Minibinder mutations against a Bacillales nucleoside 2-deoxyribosyltransferase

The starting design is a 78-residue minibinder that rests a helix and a loop against nucleoside 2-deoxyribosyltransferase from Bacillales and tucks its C-terminal tail into the enzyme. All structures and effects on binding described here are computed, not measured.

Target sequence: MKFYVASSFQNINQVRTLTNRLTQMGWQLTYDWTLNERVDSAEELQRIGLLEKAAIEDSELVLIVLPGGKGTHVELGLAIAGKKKIILYAPDCEMMDIEFSTTFYHLPEIEKCFGSIEMCIDKVKFIFPS

Starting binder: VHYYYESPEEYRFFKDMFLHFFEFFPHLPSGHVTEDHFREFLRHHPEFGHPPPGFPEDISLRELFERFKEFIRRYDHR

Co-folded model of the target and the binder:
Amino acid sequence: MKFYVASSFQNINQVRTLTNRLTQMGWQLTYDWTLNERVDSAEELQRIGLLEKAAIEDSELVLIVLPGGKGTHVELGLAIAGKKKIILYAPDCEMMDIEFSTTFYHLPEIEKCFGSIEMCIDKVKFIFPS
Amino acid sequence: VHYYYESPEEYRFFKDMFLHFFEFFPHLPSGHVTEDHFREFLRHHPEFGHPPPGFPEDISLRELFERFKEFIRRYDHR
Repeated sequence: MKFYVASSFQNINQVRTLTNRLTQMGWQLTYDWTLNERVDSAEELQRIGLLEKAAIEDSELVLIVLPGGKGTHVELGLAIAGKKKIILYAPDCEMMDIEFSTTFYHLPEIEKCFGSIEMCIDKVKFIFPS
Repeated sequence: VHYYYESPEEYRFFKDMFLHFFEFFPHLPSGHVTEDHFREFLRHHPEFGHPPPGFPEDISLRELFERFKEFIRRYDHR
């Protein structure tokens, strides 16, 4: 099973923890943007954007780790349009409050998960029983 | 996007601040950072109130905060 994690650099430690756990379960990460360095040009932004777009298209599961930034929300849109399985994860359910959420968080096809990284992993196991 | 001319020392300072700041406020979206959040952060992390050489020693908290917000926008394009 292939997966992609969409998030902000502010969540890099959570993203890496989640990625390591899913990889230990035998899942394949499609692109690790947490390894990316400072981006200094439009050409580098384009190169990375092509990799991220292809990685989402190649994924069976897209995990959204909130709070996200502008790129995260574009990636959520790609996952919705691509009919990917989506888990929207946040440590705190406050991210669903009107002040912090968008209408797209509330789509019925999106699985919501709150609390610890362990609860997010349990959600993956529930959706993809083996 | 044109290059933004941060010194290596300035980049490291704001990157370290970014990582510590969002460990301190893990639920806060980067677009919702206020001056009050920044003041609270500096009370617990006073080391970030003293930027590296190349900045005025007496830089105002408000000016430092505006520079931090600018760094967030450029660094976290995700």

On the binder's first helix, Tyr11 lies against target Arg38, Phe18 against target Phe9 and Gln10, and Phe22 against that same glutamine. The following loop hydrogen-bonds to target Gln10 through its backbone. In the tail, Asp76 hydrogen-bonds to target Ser8, and Arg78 forms salt bridges with target Glu52 and Glu75. Each step mutates the baseline, meaning the best binder so far.

Step 1 makes P29L, replacing a loop proline that touches target Pro67, Met95 and Phe100. The variant underperforms the start in silico and is dropped. It cannot be placed reliably on the target; proline's rigid ring may help hold the loop in shape.

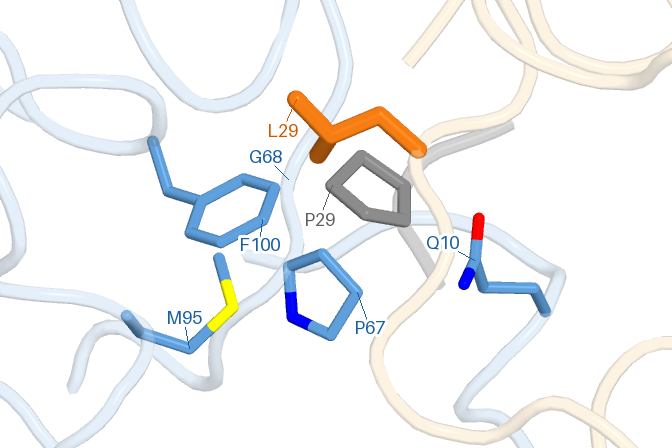
P29L, with the old side chain in gray, the new one in orange, and target residues including Pro67, Met95 and Phe100 in blue. Each close-up shows one of several predicted models, with close polar atoms joined by dashes; the description keeps to bonds found in a majority of the models.

Step 2 makes L19Y in the first helix, where leucine only grazes target Ile12. It outperforms the start in silico and becomes the baseline. Tyrosine sits firmly against Ile12, probably because its longer ring spans a gap that leucine leaves open.

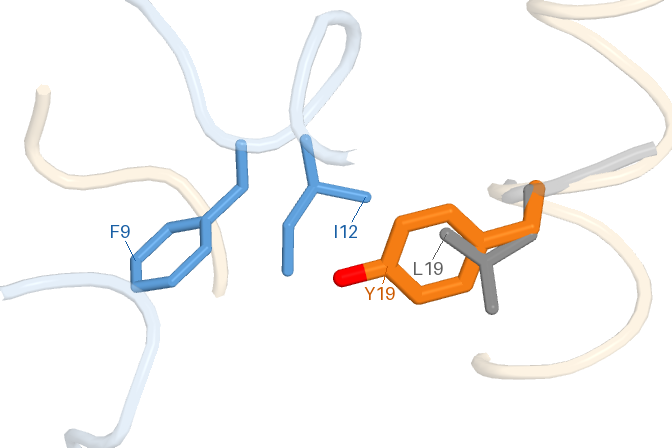
L19Y beside target Phe9 and Ile12.

Step 3 combines H77Y and R78K in the tail. The histidine touches target Val39, while the arginine lies against target Phe9 and Trp33 and pairs with both glutamates. The variant outperforms the baseline in silico, and both mutations are kept. Binder Tyr77 contacts target Phe9, Val39, Leu45 and Ile48 and hydrogen-bonds to Asn36. Binder Lys78 retains the salt bridges and adds a hydrogen bond to target Tyr4. Fuller hydrophobic packing, the new polar bonds or both could account for the gain.

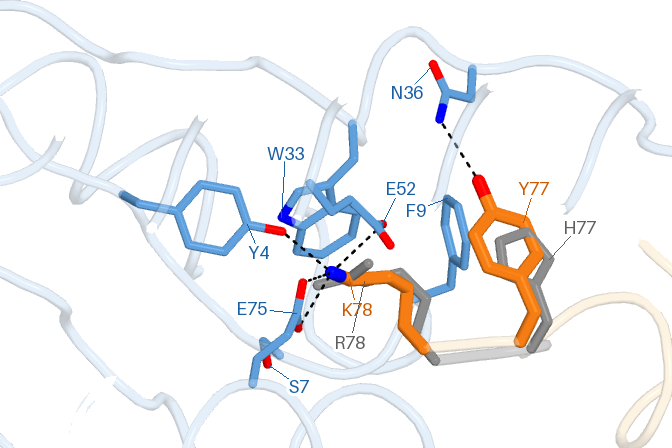
H77Y and R78K with target Tyr4, Phe9, Trp33, Asn36, Glu52 and Glu75.

Step 4 pairs Y4H, at a binder loop position with no lasting target contact, with K78R, at the lysine bridging the target glutamates. The result is level with the baseline in silico, so neither is kept. Arginine preserves the salt bridges and bonds to the backbone of target Ser7 instead of target Tyr4, suggesting that either positive side chain fits.

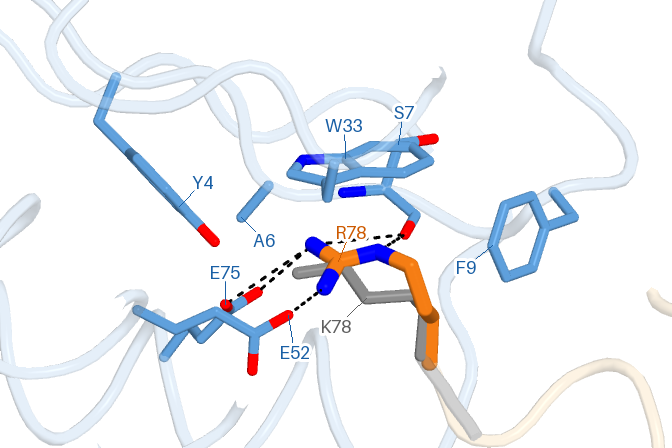
K78R among target Tyr4, Ser7, Trp33, Glu52 and Glu75.

Step 5 makes Y11R, replacing the first-helix ring that rests on target Arg38. In silico it underperforms by a wide margin and is discarded. The new arginine sits close to Arg38, so charge repulsion probably replaces favorable packing. The backbone hydrogen bond from binder Glu6 to that target residue also disappears.

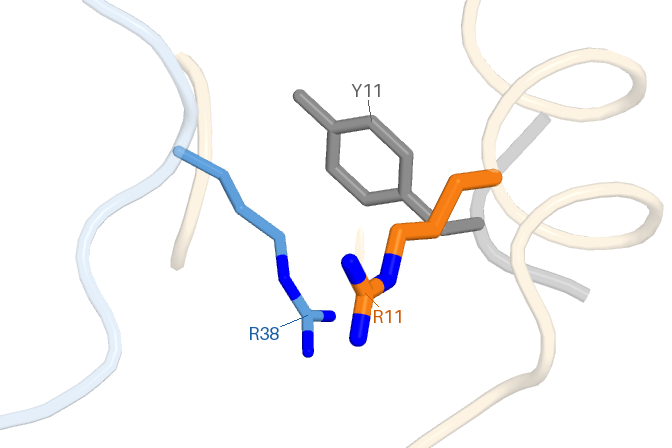
Y11R next to target Arg38.

Step 6 combines V1Q, at the N-terminal valine that brushes target Ala42, with Y11F, at the ring against target Arg38. The pair roughly matches the baseline in silico and is not adopted. The glutamine finds no steady partner, while phenylalanine still lies against Arg38. The ring therefore seems to matter more than its hydroxyl.

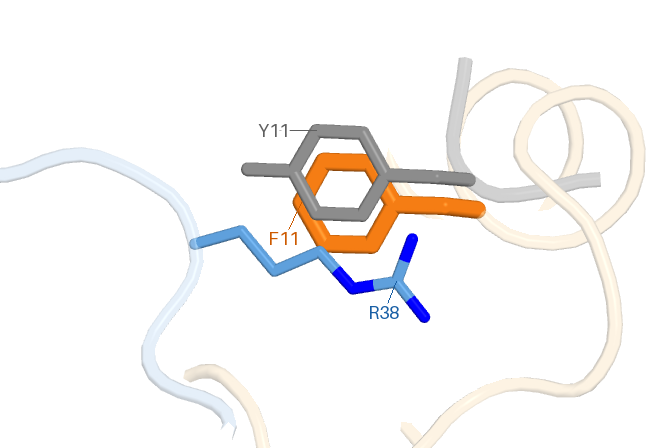
Y11F next to target Arg38.

Step 7 makes S30N and Y75L. The loop serine's backbone hydrogen-bonds to target Gln10, and the third-helix tyrosine touches target Phe9. This variant heavily underperforms in silico and is dropped. Asparagine hardly reaches Gln10, and although leucine still meets Phe9, binder Asp76 leaves target Ser8 for target Lys70. A loosened loop or a displaced tail could be responsible.

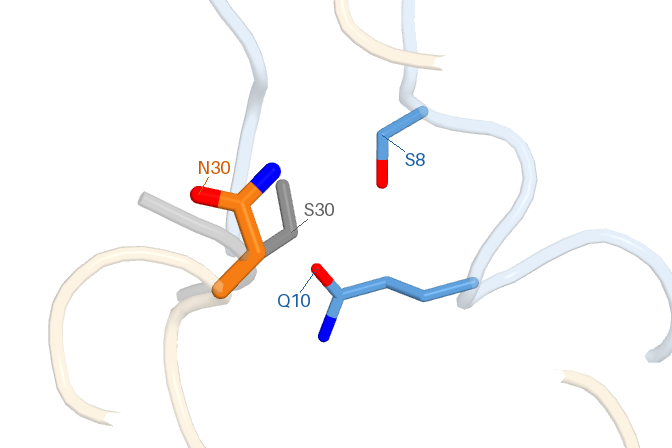
S30N near target Ser8 and Gln10.

Step 8 introduces Y19W and Y77W, replacing the tyrosine on target Ile12 and the one bonded to target Asn36. Together they greatly underperform the baseline in silico, and both tyrosines stay. The tryptophans retain the packing partners, but the hydrogen bond to Asn36 is gone. That loss, or excess bulk at either site, may explain the drop.

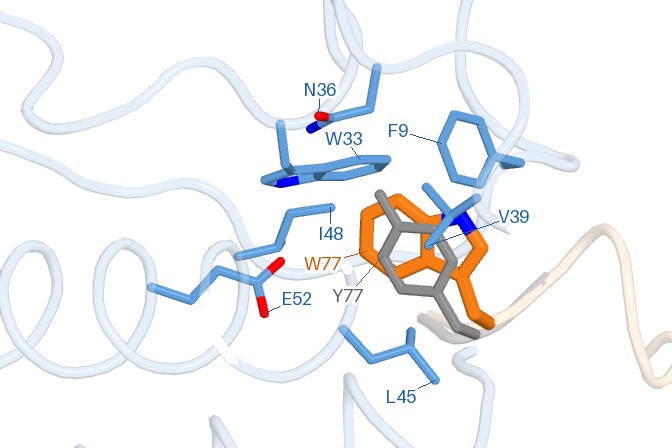
Y77W with target Phe9, Asn36, Val39, Leu45 and Ile48.

Step 9 combines F18A, removing the ring on target Phe9 and Gln10, with K78Q, removing the charge between the target glutamates. The variant underperforms severely in silico and is set aside. No dependable binding arrangement emerges, plausibly because the helix and tail lose their holds at once.

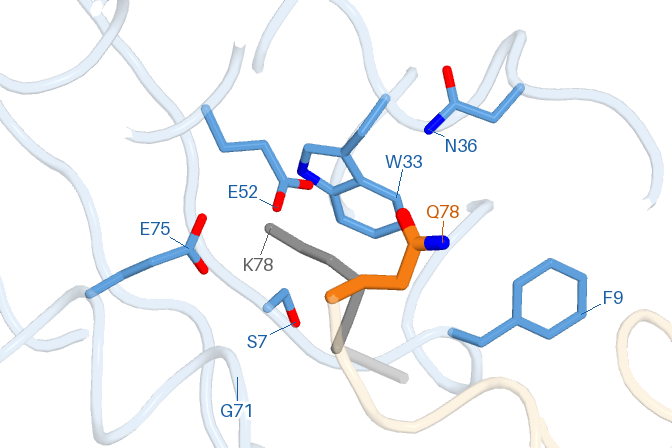
K78Q with target Phe9, Trp33, Glu52 and Glu75.

Step 10 makes P29T and K78L, changing the proline on target Pro67 and Phe100 and the salt-bridging lysine. In silico the pair underperforms sharply, and neither is kept. The binder's placement is again uncertain. A more flexible loop and a nonpolar side chain facing acidic residues are both possible causes.

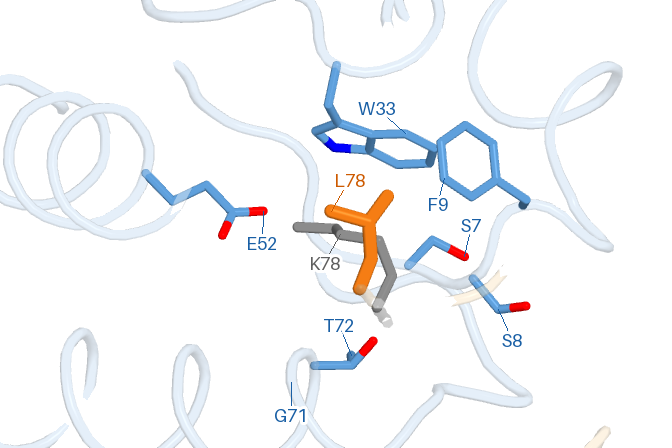
K78L with target Phe9, Trp33, Glu52 and Thr72.

Step 11 makes K78Q alone, at the lysine that engages target Tyr4, Glu52 and Glu75. It underperforms in silico, so lysine stays. Glutamine keeps the backbone bonds to target Gly71 and Thr72 and hydrogen-bonds to Glu52, but cannot form salt bridges, which likely explains the loss. The drop is smaller than in step 9, implying that F18A adds a cost there.

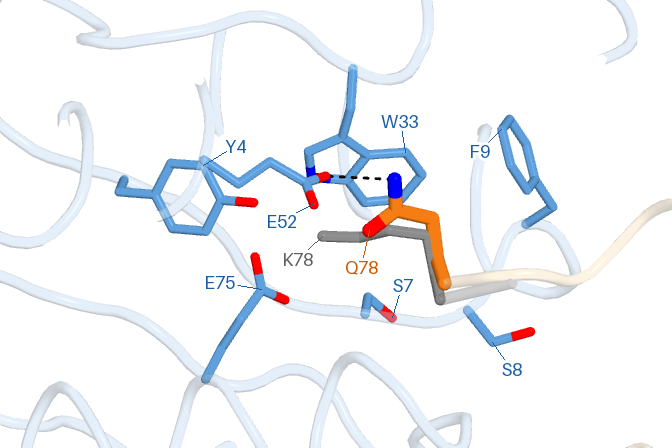
K78Q among target Tyr4, Trp33, Glu52 and Glu75.

Step 12 pairs K15H and Y19W in the first helix. The lysine has no persistent target contact, and the tyrosine lies on target Ile12. The variant underperforms by a large margin in silico and is discarded. Histidine gains no steady partner and tryptophan still touches Ile12, so the contacts do not explain the result. Y19W is shared with step 8, making it a suspect, though neither step isolates it.

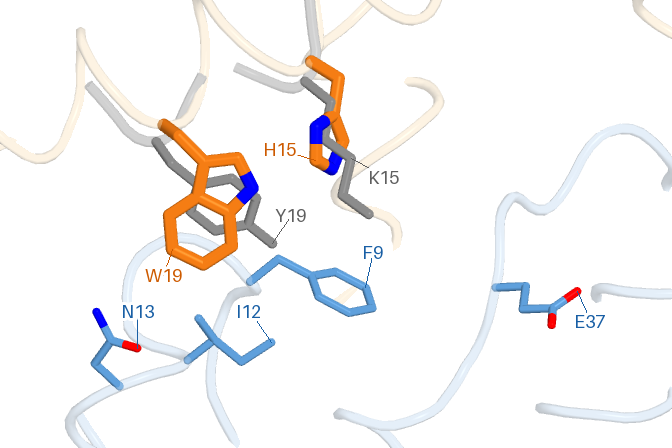
K15H and Y19W near target Phe9, Ile12, Asn13 and Glu37.

Step 13 makes H27I and Y77F. The loop histidine skims target Pro67, Pro91, Asp92 and Met95, while the tyrosine bonds to target Asn36. In silico this combination strongly underperforms, leaving the baseline unchanged. Isoleucine also makes only glancing contacts, and phenylalanine keeps the hydrophobic packing but lacks the hydroxyl for Asn36. As in step 8, that bond may matter, although the accompanying mutation could contribute.

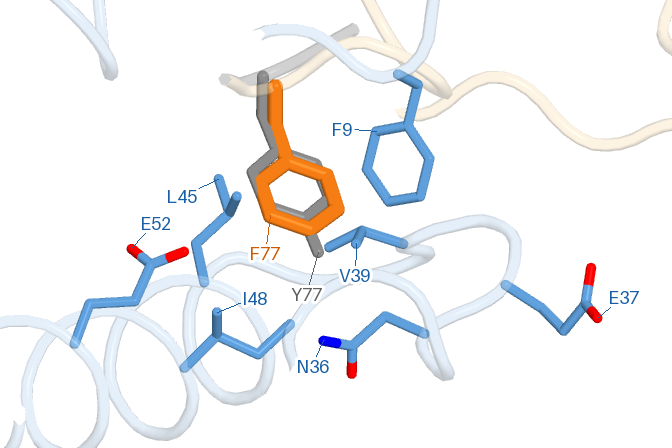
Y77F with target Phe9, Asn36, Val39, Leu45 and Ile48.

Step 14 makes V1Q alone, at the valine lightly touching target Ala42. It performs on a par with the baseline in silico and is not retained. Glutamine merely brushes target Ser41, suggesting that this end of the binder contributes little.

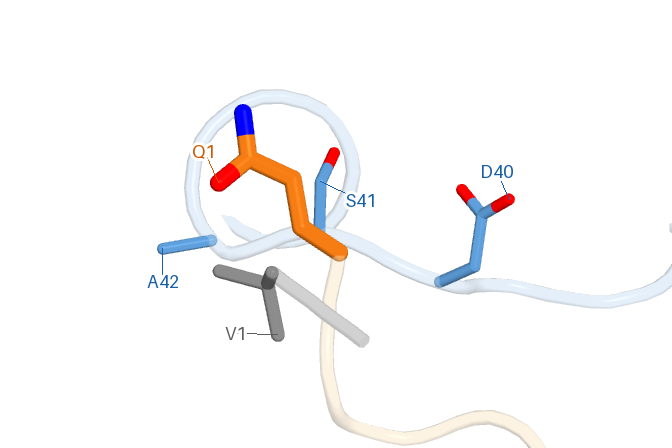
V1Q near target Asp40, Ser41 and Ala42.

Step 15 combines V1Q, beside target Ala42, with E6L, at a loop glutamate whose backbone hydrogen-bonds to target Arg38. The pair outperforms the baseline in silico, and both are carried forward. Glutamine has no stable contact, and leucine keeps the same backbone bond. Since V1Q alone makes little difference, E6L probably drives the gain, but the contacts do not show why.

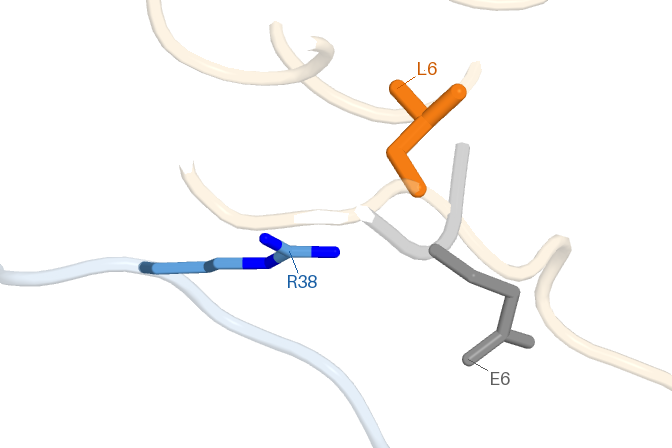
E6L beside target Arg38.

Step 16 makes F18H, at the first-helix ring covering target Phe9 and Gln10. It underperforms the new baseline in silico and is dropped. Histidine touches the same residues, and binder Tyr19 and Glu23 gain hydrogen bonds to target Asn13. The smaller, more polar ring is presumably a poorer partner for target Phe9.

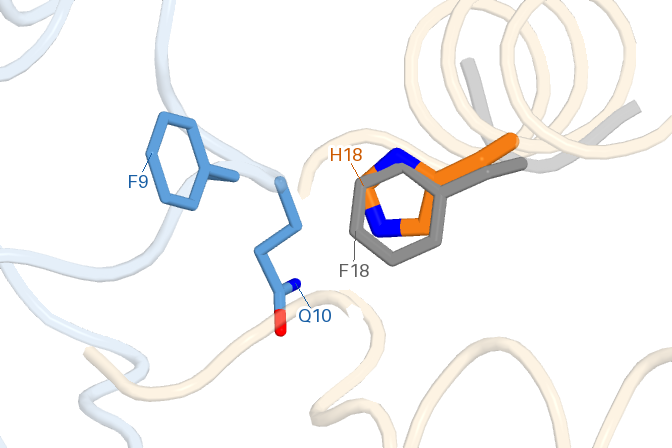
F18H against target Phe9 and Gln10.

The best design comes from step 15 and carries V1Q, E6L, L19Y, H77Y and R78K. It far outperforms the start in silico, and its interface is predicted with confidence.

Final binder: QHYYYLSPEEYRFFKDMFYHFFEFFPHLPSGHVTEDHFREFLRHHPEFGHPPPGFPEDISLRELFERFKEFIRRYDYK

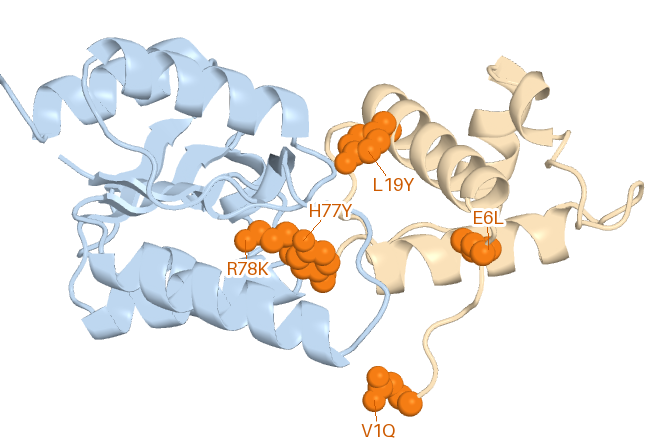
The final complex, with the target in pale blue, the binder in pale orange and the side chains that differ from the start as orange spheres.

The predictions favor a binder whose tail ends in a positive residue at position 78, lysine or apparently arginine, reaching target Glu52 and Glu75. Beside it, binder Tyr77 offers a ring for the target's hydrophobic Phe9, Val39, Leu45 and Ile48, and a hydroxyl for Asn36. On the first helix, they favor an aromatic ring at 11 against target Arg38, phenylalanine at 18 against target Phe9, and tyrosine at 19 against target Ile12. In the loops, they favor proline at 29, probably leucine at 6, and intact backbone bonds to target Gln10.

The clearest things to avoid are a neutral residue at binder position 78, a positive charge at 11, a polar ring at 18 and leucine at 29. Tryptophan at 19 or 77, phenylalanine at 77 and changes at 30 or 75 also look unfavorable, though that evidence comes only from paired mutations.